# Shaping a minibinder against a bacterial single-stranded DNA-binding protein

The target is a single-stranded DNA-binding protein from Gammaproteobacteria, possibly just one domain of it.

Target sequence: MARGINKVIIVGNLGRDPEIRYTQSGDAIANITVATSESWKDRNTGQQQENTEWHRIVLFRRLGELAGEYLRKGSQVYYRRQTKNTKMARSKRARALHHRNCC

The binder is an 84-residue minibinder, starting from: SEDLEKELEDYVAKLKKKGKLYAFGPEKDGDDISFLFIFPSPSNAELFAKLMEEADEEDEDDEEEAIEKFAKAAKKLLKIIKKQ

Backbone model:
């Protein structure tokens, strides 16, 4: 396992318009679906292959408002989410400067 | 820090003014921190992702380091766009 990667990065296009709702306190919640695609050539048949993955992303408060304001079907985004991991990542970084995979 | 956040916001504002970026933001939800950058066509998201990969070659432990890397990538993107 690598040095404890704690982030998800999605770069792709919306498959449909965002679904927007609001909490009782008025905070925005947006659900978006982002398509990412990869393609390759099958070594056995020579045929072009393609795989599309759909990622459901929930955006809260300010990001939810931005989604409703700017995103539409086909919109292109760069999305990144990470868990705060300062204590574990700091300890692991200090040791891992000298090896590529733990264990 | 607040200085790095302001720097990122300044570069983002310049990209917005040029029509090359619509939105961004950090947003916290519990222990998670999310960033969203919305690009019009053409595909500046892929270029931005490549610039982020270059910035991410070293350690990235916390929100402050992430914001610094976003600011560096946004600055580089702005320079590339201005060279036309």
């Amino acid at each position: 396992m690598a040095r404890g990667i704690n982030k998800v990065i999605i770069v792709g296009n919306l498959g449909r318009d965002p679904e927007i709702r609001y909490t009782q306190s008025g905070d925005a919640i947006a659900n978006i679906t982002v398509a990412t695609s990869e393609s390759w050539k099958d070594r056995n048949t020579g045929q072009q292959q393609e795989n599309t993955e759909w990622h459901r992303i929930v955006l809260f408060r300010r990001l939810g408002e931005l989604a409703g304001e700017y995103l539409r079907k086909g919109s292109q985004v760069y999305y990144r989410r990470q868990t705060k991991n300062t204590k574990m990542a700091r300890s692991k970084r200090a040791r891992a400067l000298h090896h590529r995979n733990c264990c | 820090s607040e200085d790095l956040e302001k720097e990122l916001e300044d570069y983002v504002a310049k990209l917005k003014k040029k029509g090359k970026l619509y939105a961004f933001g950090p947003e916290k939800d519990g222990d998670d921190i999310s960033f969203l950058f919305i690009f019009p066509s053409p595909s500046n998201a892929e270029l931005f992702a490549k610039l982020m990969e270059e910035a991410d070659e070293e350690d990235e432990d916390d929100e402050e380091e992430a914001i610094e890397k976003f600011a560096k990538a946004a600055k580089k993107l702005l320079k590339i766009i201005k060279k036309q």

The site centers on a target strand running from Gln76 to Thr83, with Arg61, Leu63, Tyr70 and Leu71 alongside. The binder's second strand pairs with it through backbone hydrogen bonds, while the binder's first strand and its second and third helices supply flanking contacts.

All structures here are predicted, and every change in binding is a computational model's judgment of them, not a measurement. Each variant is compared with the working design, the best so far. Substitutions are always in the binder and come in pairs, so assigning credit to either one is an inference.

## The paired strand and its flanking helices

The first variant, Asp31→Glu with Ala45→Lys, is predicted to bind worse. In the loop before the paired strand, Glu31 loses the backbone hydrogen bond that Asp31 makes with target Lys84. In the second helix, Ala45 rests against target Gln76, whereas lysine finds no lasting partner, and nearby binder Ala49 leaves target Tyr78. The starting design stays.

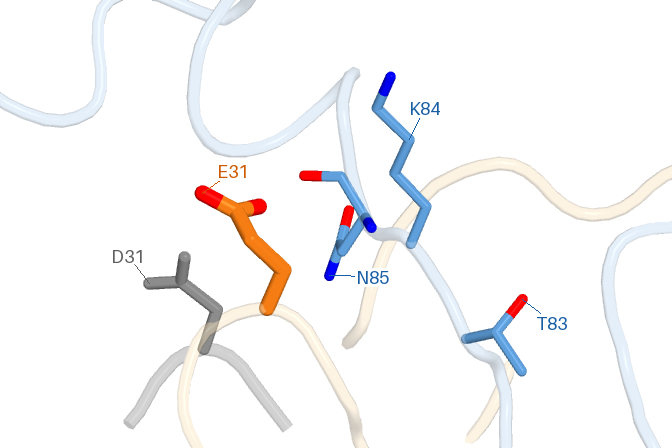
Asp31→Glu near target Thr83, Lys84 and Asn85, with the old side chain gray, the new one orange and target residues blue. Here and below, any dashes link polar atoms that lie close in one sampled model; a bond that most other predictions lack is treated as absent in the text.

Ser34→Thr with Ala66→Glu is predicted to bind far better. On the paired strand, threonine gives up serine's hydrogen bond to target Tyr79 but packs against both that ring and target Leu63, plausibly through its extra methyl group. In the third helix, Ala66 only grazes the target, while glutamate forms a salt bridge with target Arg80 and a hydrogen bond with target Gln82. Either could drive the gain, and both enter the working design.

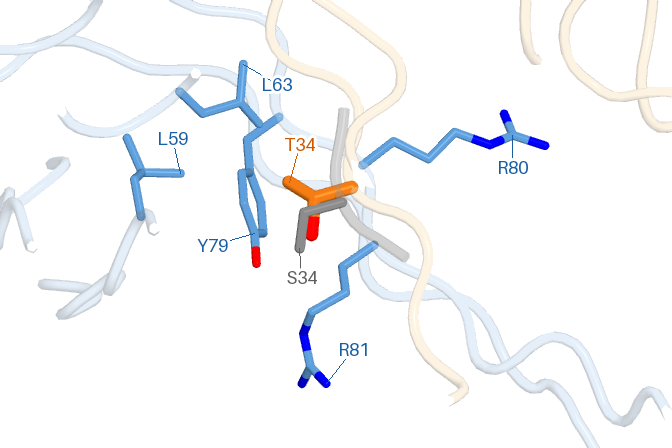
Ser34→Thr among target Leu63, Tyr79 and Arg81.

Ala45→Arg with Asp59→Glu leaves predicted binding about the same. Arginine reaches beyond target Gln76 to Val11, Gly12 and Val77, hydrogen bonding to Gln76 and the Gly12 backbone. However, binder Phe39 and Ser43 lose side-chain contacts with that glutamine, so the new interactions may simply replace old ones. Glu59, in a loop, only brushes target Arg3. Neither substitution is kept.

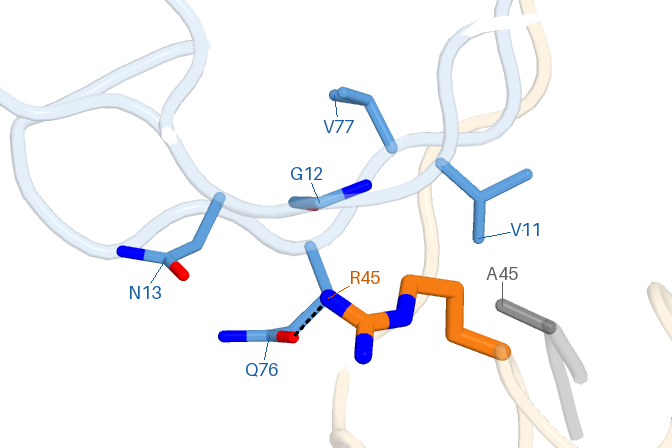
Ala45→Arg beside target Val11, Gly12, Gln76 and Val77.

Asp32→Glu with Glu66→Trp is predicted to destabilize the complex strongly. Strand residue 32 keeps its salt bridge to target Arg81 but loses its hydrogen bond to target Thr83. Tryptophan lies against target Arg80 and Gln82 without glutamate's salt bridge or hydrogen bond, and the binder shifts. Bulk seems a poor replacement for charge here, and the pair is discarded.

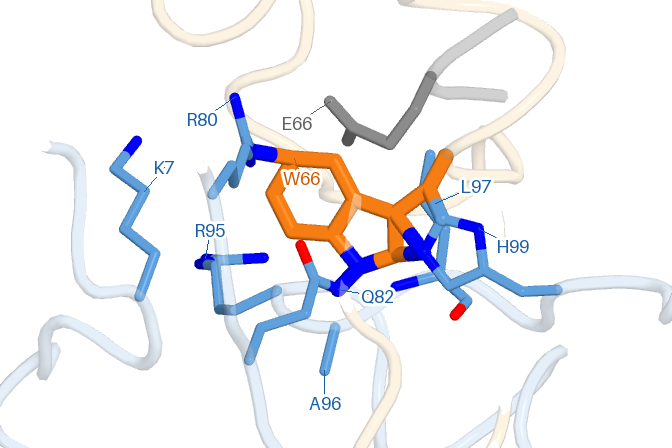
Glu66→Trp near target Lys7, Arg80 and Gln82.

## Along the binder's two strands

With Phe35→Tyr and Phe39→Met, the binder is predicted to bind far worse. Both phenylalanines belong to the paired strand, where their backbones bond to target Arg80 and Gln76, respectively, and their side chains pack against the same residues. The variant cannot be placed reliably on the target, so its contacts offer no explanation. Both phenylalanines stay.

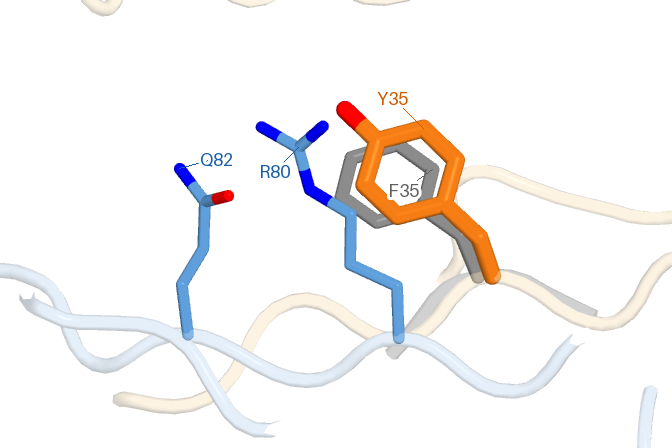
Phe35→Tyr with target Arg80 and Gln82.

Asp32→Asn with Thr34→Trp also brings a large predicted loss in binding. Neutral asparagine retains the hydrogen bond to target Thr83 but cannot form a salt bridge with target Arg81. Tryptophan trades target Tyr79 for Arg81, and binder Glu27 loses its salt bridge to target Arg61. The large ring may crowd this corner while the lost charge weakens its attraction. The variant is dropped.

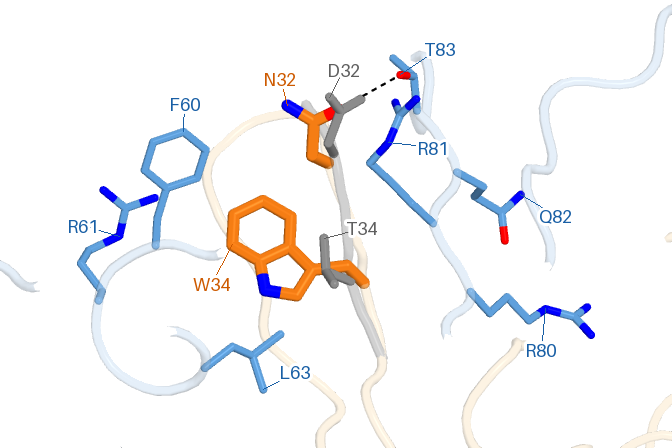
Thr34→Trp and Asp32→Asn near target Arg61, Leu63, Arg81 and Thr83.

Glu27→Tyr with Ser43→Asn is predicted to bind much worse. On the first strand, tyrosine preserves packing against target Leu63 but sacrifices the salt bridge to target Arg61. Loop residue 43 loses its hydrogen bond to target Gln76, and binder Asp56 parts from target Lys7. Weaker charge pairing with this basic surface is a plausible cause, and neither change is retained.

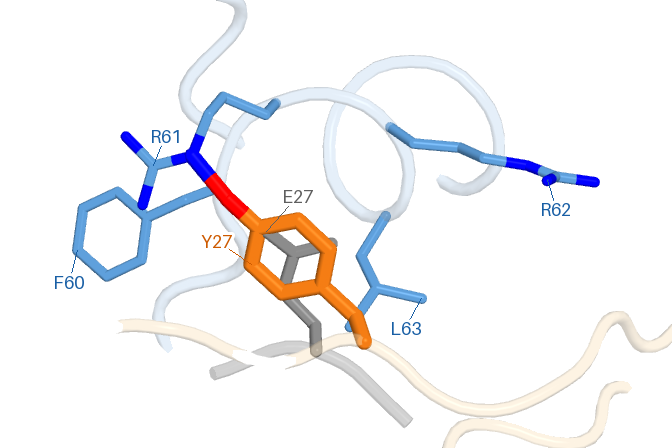
Glu27→Tyr beside target Arg61, Arg62 and Leu63.

Thr34→Ile with Ile38→Arg is predicted to destabilize the complex substantially. Ile34 maintains packing against target Leu63 and Tyr79 and adds Arg81. Farther along the strand, Ile38 sits against target Tyr70 and Leu71, but arginine keeps only the leucine, and the binder moves. A charged group probably suits that hydrophobic patch poorly. The working design stands.

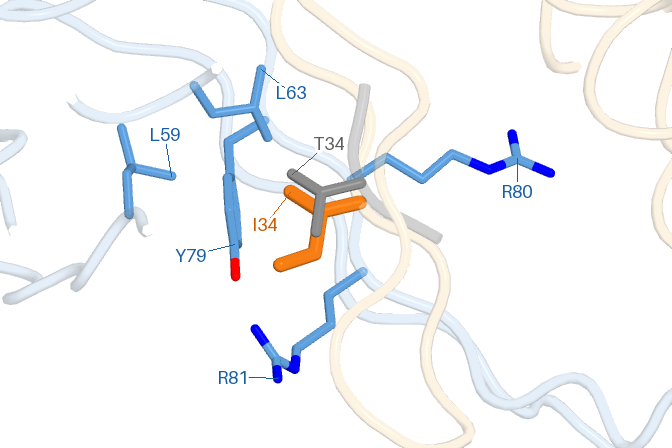
Thr34→Ile among target Leu63, Tyr79 and Arg81.

## The outer helices, strand and loops

Val12→Ala with Phe70→His is predicted to bind better. Residue 12, in the first helix, has no persistent target contact in either form. In the third helix, Phe70 packs against target Arg80, while the smaller histidine only skims it and target Tyr78. Binder Met52 now packs against Arg80, but some contacts elsewhere disappear, including the hydrogen bond from binder Asp32 to target Thr83. The contacts do not clearly explain the gain. Both substitutions join the working design.

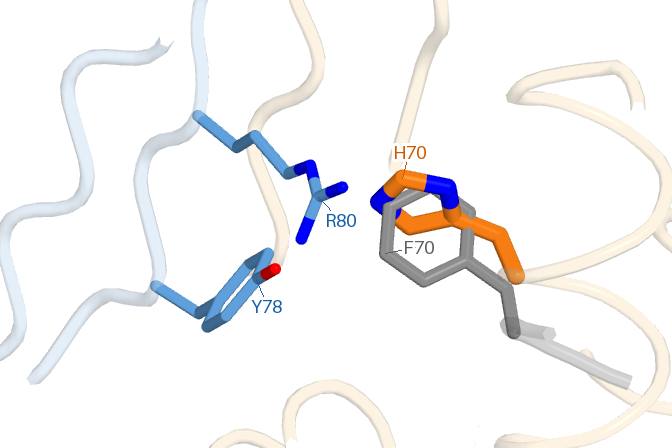
Phe70→His next to target Tyr78 and Arg80.

For Phe35→Ile with Glu60→Lys, the prediction is weaker binding. Isoleucine preserves the strand's backbone bond to target Arg80, and loop residue 60 stays clear of the target. No lost contact accounts for the result, although the ring may support the binder's fold, or the added positive charge may be unwelcome near a basic target. The pair is set aside.

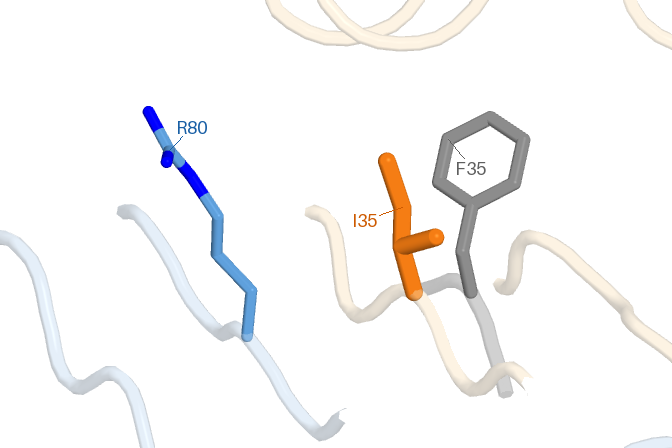
Phe35→Ile beside target Arg80.

Asp31→Glu with Ile33→Val makes little difference to predicted binding. Loop residue 31 still lies against target Lys84, and valine keeps the strand's backbone bond to target Gln82. This tolerance of Glu31 hints that Lys45 caused the earlier loss, though the surrounding design has changed since. Neither substitution is adopted.

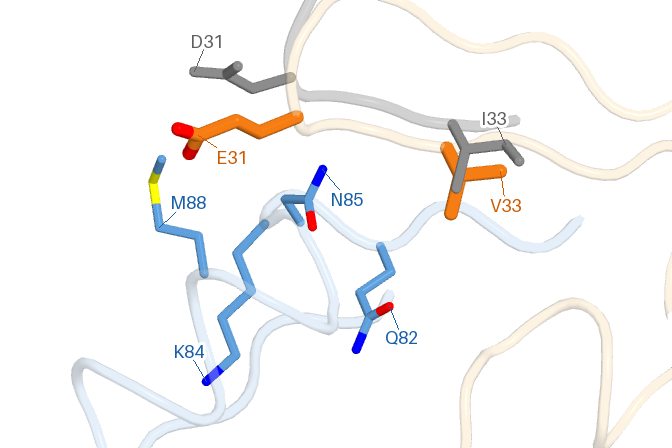
Asp31→Glu and Ile33→Val near target Gln82, Lys84 and Asn85.

Predicted binding is likewise about level for Asp62→Gln with Glu64→Asp, both in a loop that has no steady hold on the target. Gln62 touches target Arg3 and hydrogen bonds to the backbone of target Gly4, while Asp64 remains unengaged. Contacts with the target's possibly mobile N-terminal end seem to add little, and the working design is unchanged.

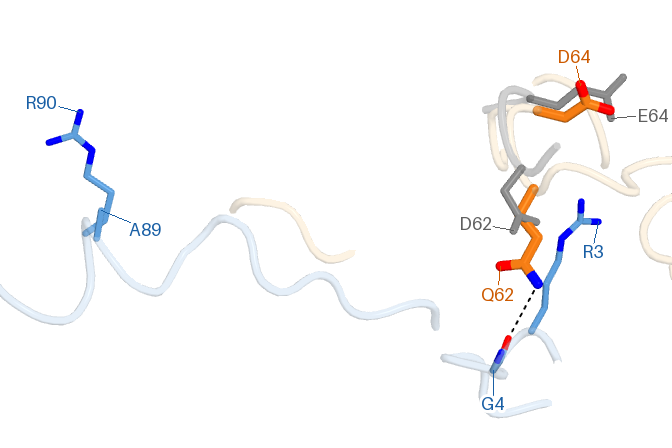
Asp62→Gln and Glu64→Asp with target Arg3, Gly4, Ala89 and Arg90.

## Around the target's tyrosines and arginines

Ile38→Ala with Glu46→Leu is predicted to bind far worse. Alanine is too short to maintain the packing against target Tyr70 and Leu71. Binder Phe24 moves onto that patch, while binder Ala23 leaves it. Residue 46, in the second helix, hardly meets the target in either form. Together with the arginine variant, this suggests that position 38 needs hydrophobic bulk. The pair is rejected.

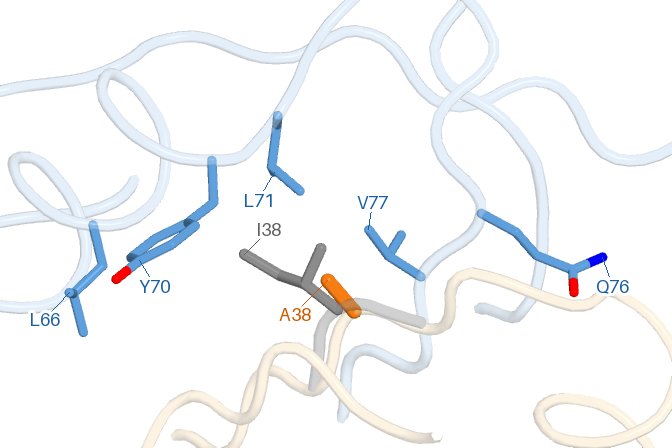
Ile38→Ala facing target Leu66, Tyr70 and Leu71.

Ala49→Met with Asp61→Glu produces a steep drop in predicted binding. Ala49, in the second helix, fits against target Tyr78, but methionine contacts target Val11 instead, perhaps for lack of room. Binder Met52 loses target Arg80, and binder Thr34 loses the hydrogen bond it makes to target Arg81 in the working design. Loop residue Glu61 merely grazes target Thr86. Neither change is kept.

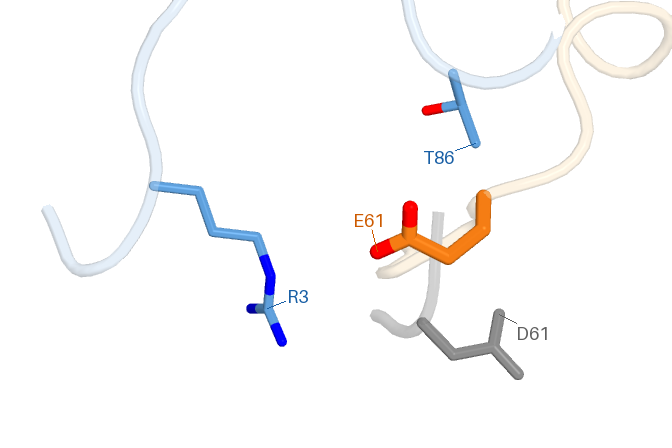
Asp61→Glu near target Arg3 and Thr86, with the old binder overlaid on the new pose.

Asp29→Glu with Ser43→Thr is predicted to bind about as well as the working design. On the first strand, Asp29 scarcely reaches target Arg61, whereas the longer glutamate forms salt bridges with both it and target Arg81. Thr43, however, loses serine's hydrogen bond and packing with target Gln76. The effects may cancel, or both may be small. The variant is not carried forward.

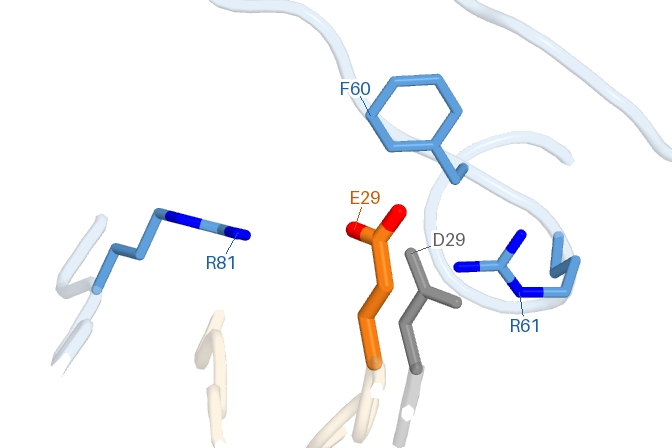
Asp29→Glu near target Phe60, Arg61 and Arg81.

Glu60→Thr with Lys69→Glu is predicted to destabilize the complex greatly. Lys69, in the third helix, lies near the like charges of target Lys7 and Arg80, so reversing its charge might seem helpful. Yet glutamate finds no steady partner, and neither does loop residue 60. Binder Ala23 and Ile38 both lose target Tyr70, a distant change that the local contacts do not explain. The working design remains.

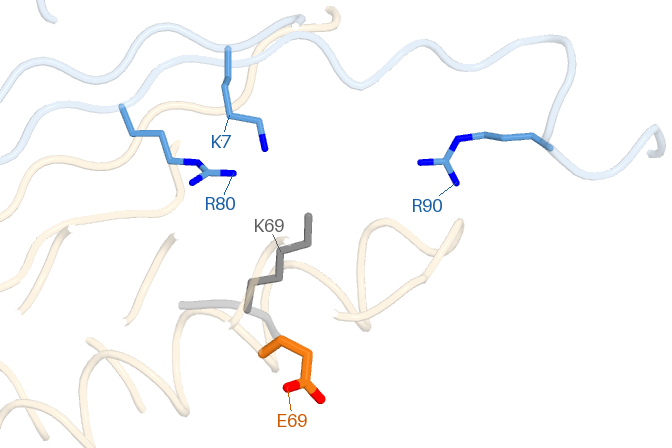
Lys69→Glu with target Lys7, Arg80 and Arg90.

Thr34→Ile with Phe39→Leu is predicted to bind much worse. Isoleucine packs well but lacks the hydroxyl that bonds to target Arg81. Leu39 keeps its backbone bond and packs against target Gln76 and Tyr78. The binder nevertheless shifts, separating its Glu27 from target Arg61, its Leu36 from target Leu63 and its Ala23 from target Tyr70. Local packing apparently cannot offset the displacement, and the pair is dropped.

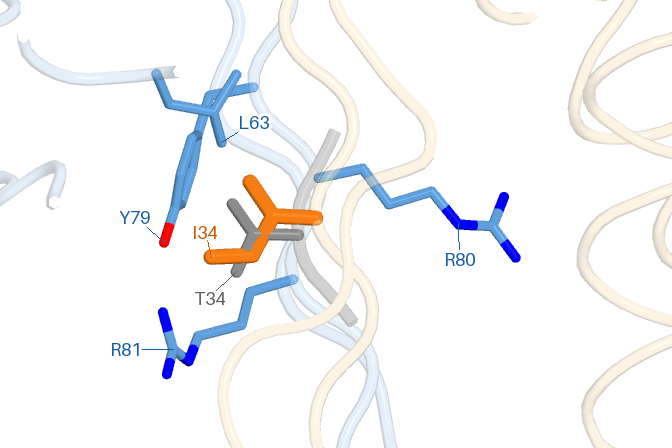
Thr34→Ile against target Leu63, Tyr79, Arg80 and Arg81.

Phe37→His with Phe39→Met gives far weaker predicted binding. Both strand residues keep their backbone bonds, His37 still packs against target Tyr78, and Met39 touches target Gln76 and Tyr78. Elsewhere, binder Ala23 loses target Tyr70 and binder Met52 loses target Arg80. The phenylalanines may help hold the strand and helices in place, which would fit the poor showing of every Phe39 replacement. Neither substitution is kept.

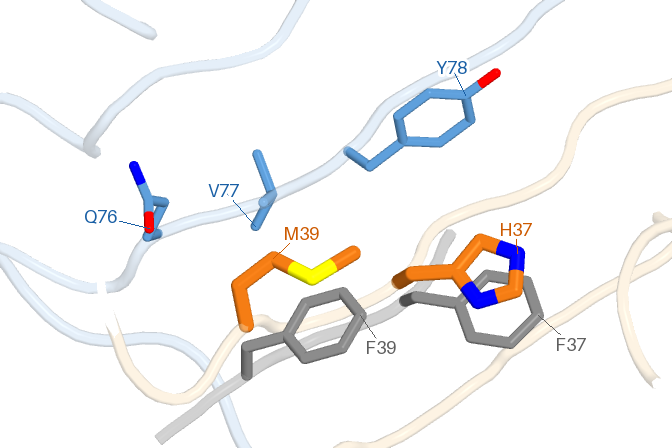
Phe37→His and Phe39→Met along target Gln76, Val77 and Tyr78.

## What this target wants from a binder

The best design carries Val12→Ala, Ser34→Thr, Ala66→Glu and Phe70→His. It has a confidently modelled interface and is predicted to bind far better than the starting design.

Final sequence: SEDLEKELEDYAAKLKKKGKLYAFGPEKDGDDITFLFIFPSPSNAELFAKLMEEADEEDEDDEEEEIEKHAKAAKKLLKIIKKQ

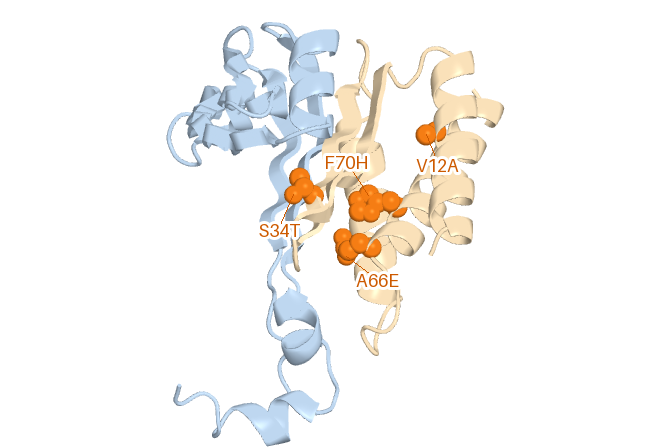
The final complex, with the target pale blue, the binder pale orange and the side chains that differ from the start as orange spheres.

The predictions favor a binder strand whose residues 33, 35, 37 and 39 pair with the backbones of target Gln82, Arg80, Tyr78 and Gln76. They favor keeping phenylalanine at 35, 37 and 39, and hydrophobic Leu36 and Ile38 facing the target patch of Leu63, Tyr70, Leu71 and Val77. Binder position 34 appears to suit threonine, which offers compact packing and a hydroxyl, while position 49 seems to need a small side chain against target Tyr78.

Around this core, the predictions favor acids that reach the target's arginines: binder Glu27 for Arg61, Asp32 for Arg81, and Asp56 and Glu66 for Arg80. Extra contacts from binder positions 29, 45 and 62 bring no net predicted gain in the pairs tried.

Since no substitution is tested alone, the cautions are provisional. The predictions weigh against removing the acids at binder positions 27, 32 and 66, placing large hydrophobic residues at 34 or 49, shrinking or charging 38, and replacing the strand's phenylalanines. Even relieving an apparent repulsion, as at binder Lys69, can accompany weaker predicted binding when packing elsewhere is lost.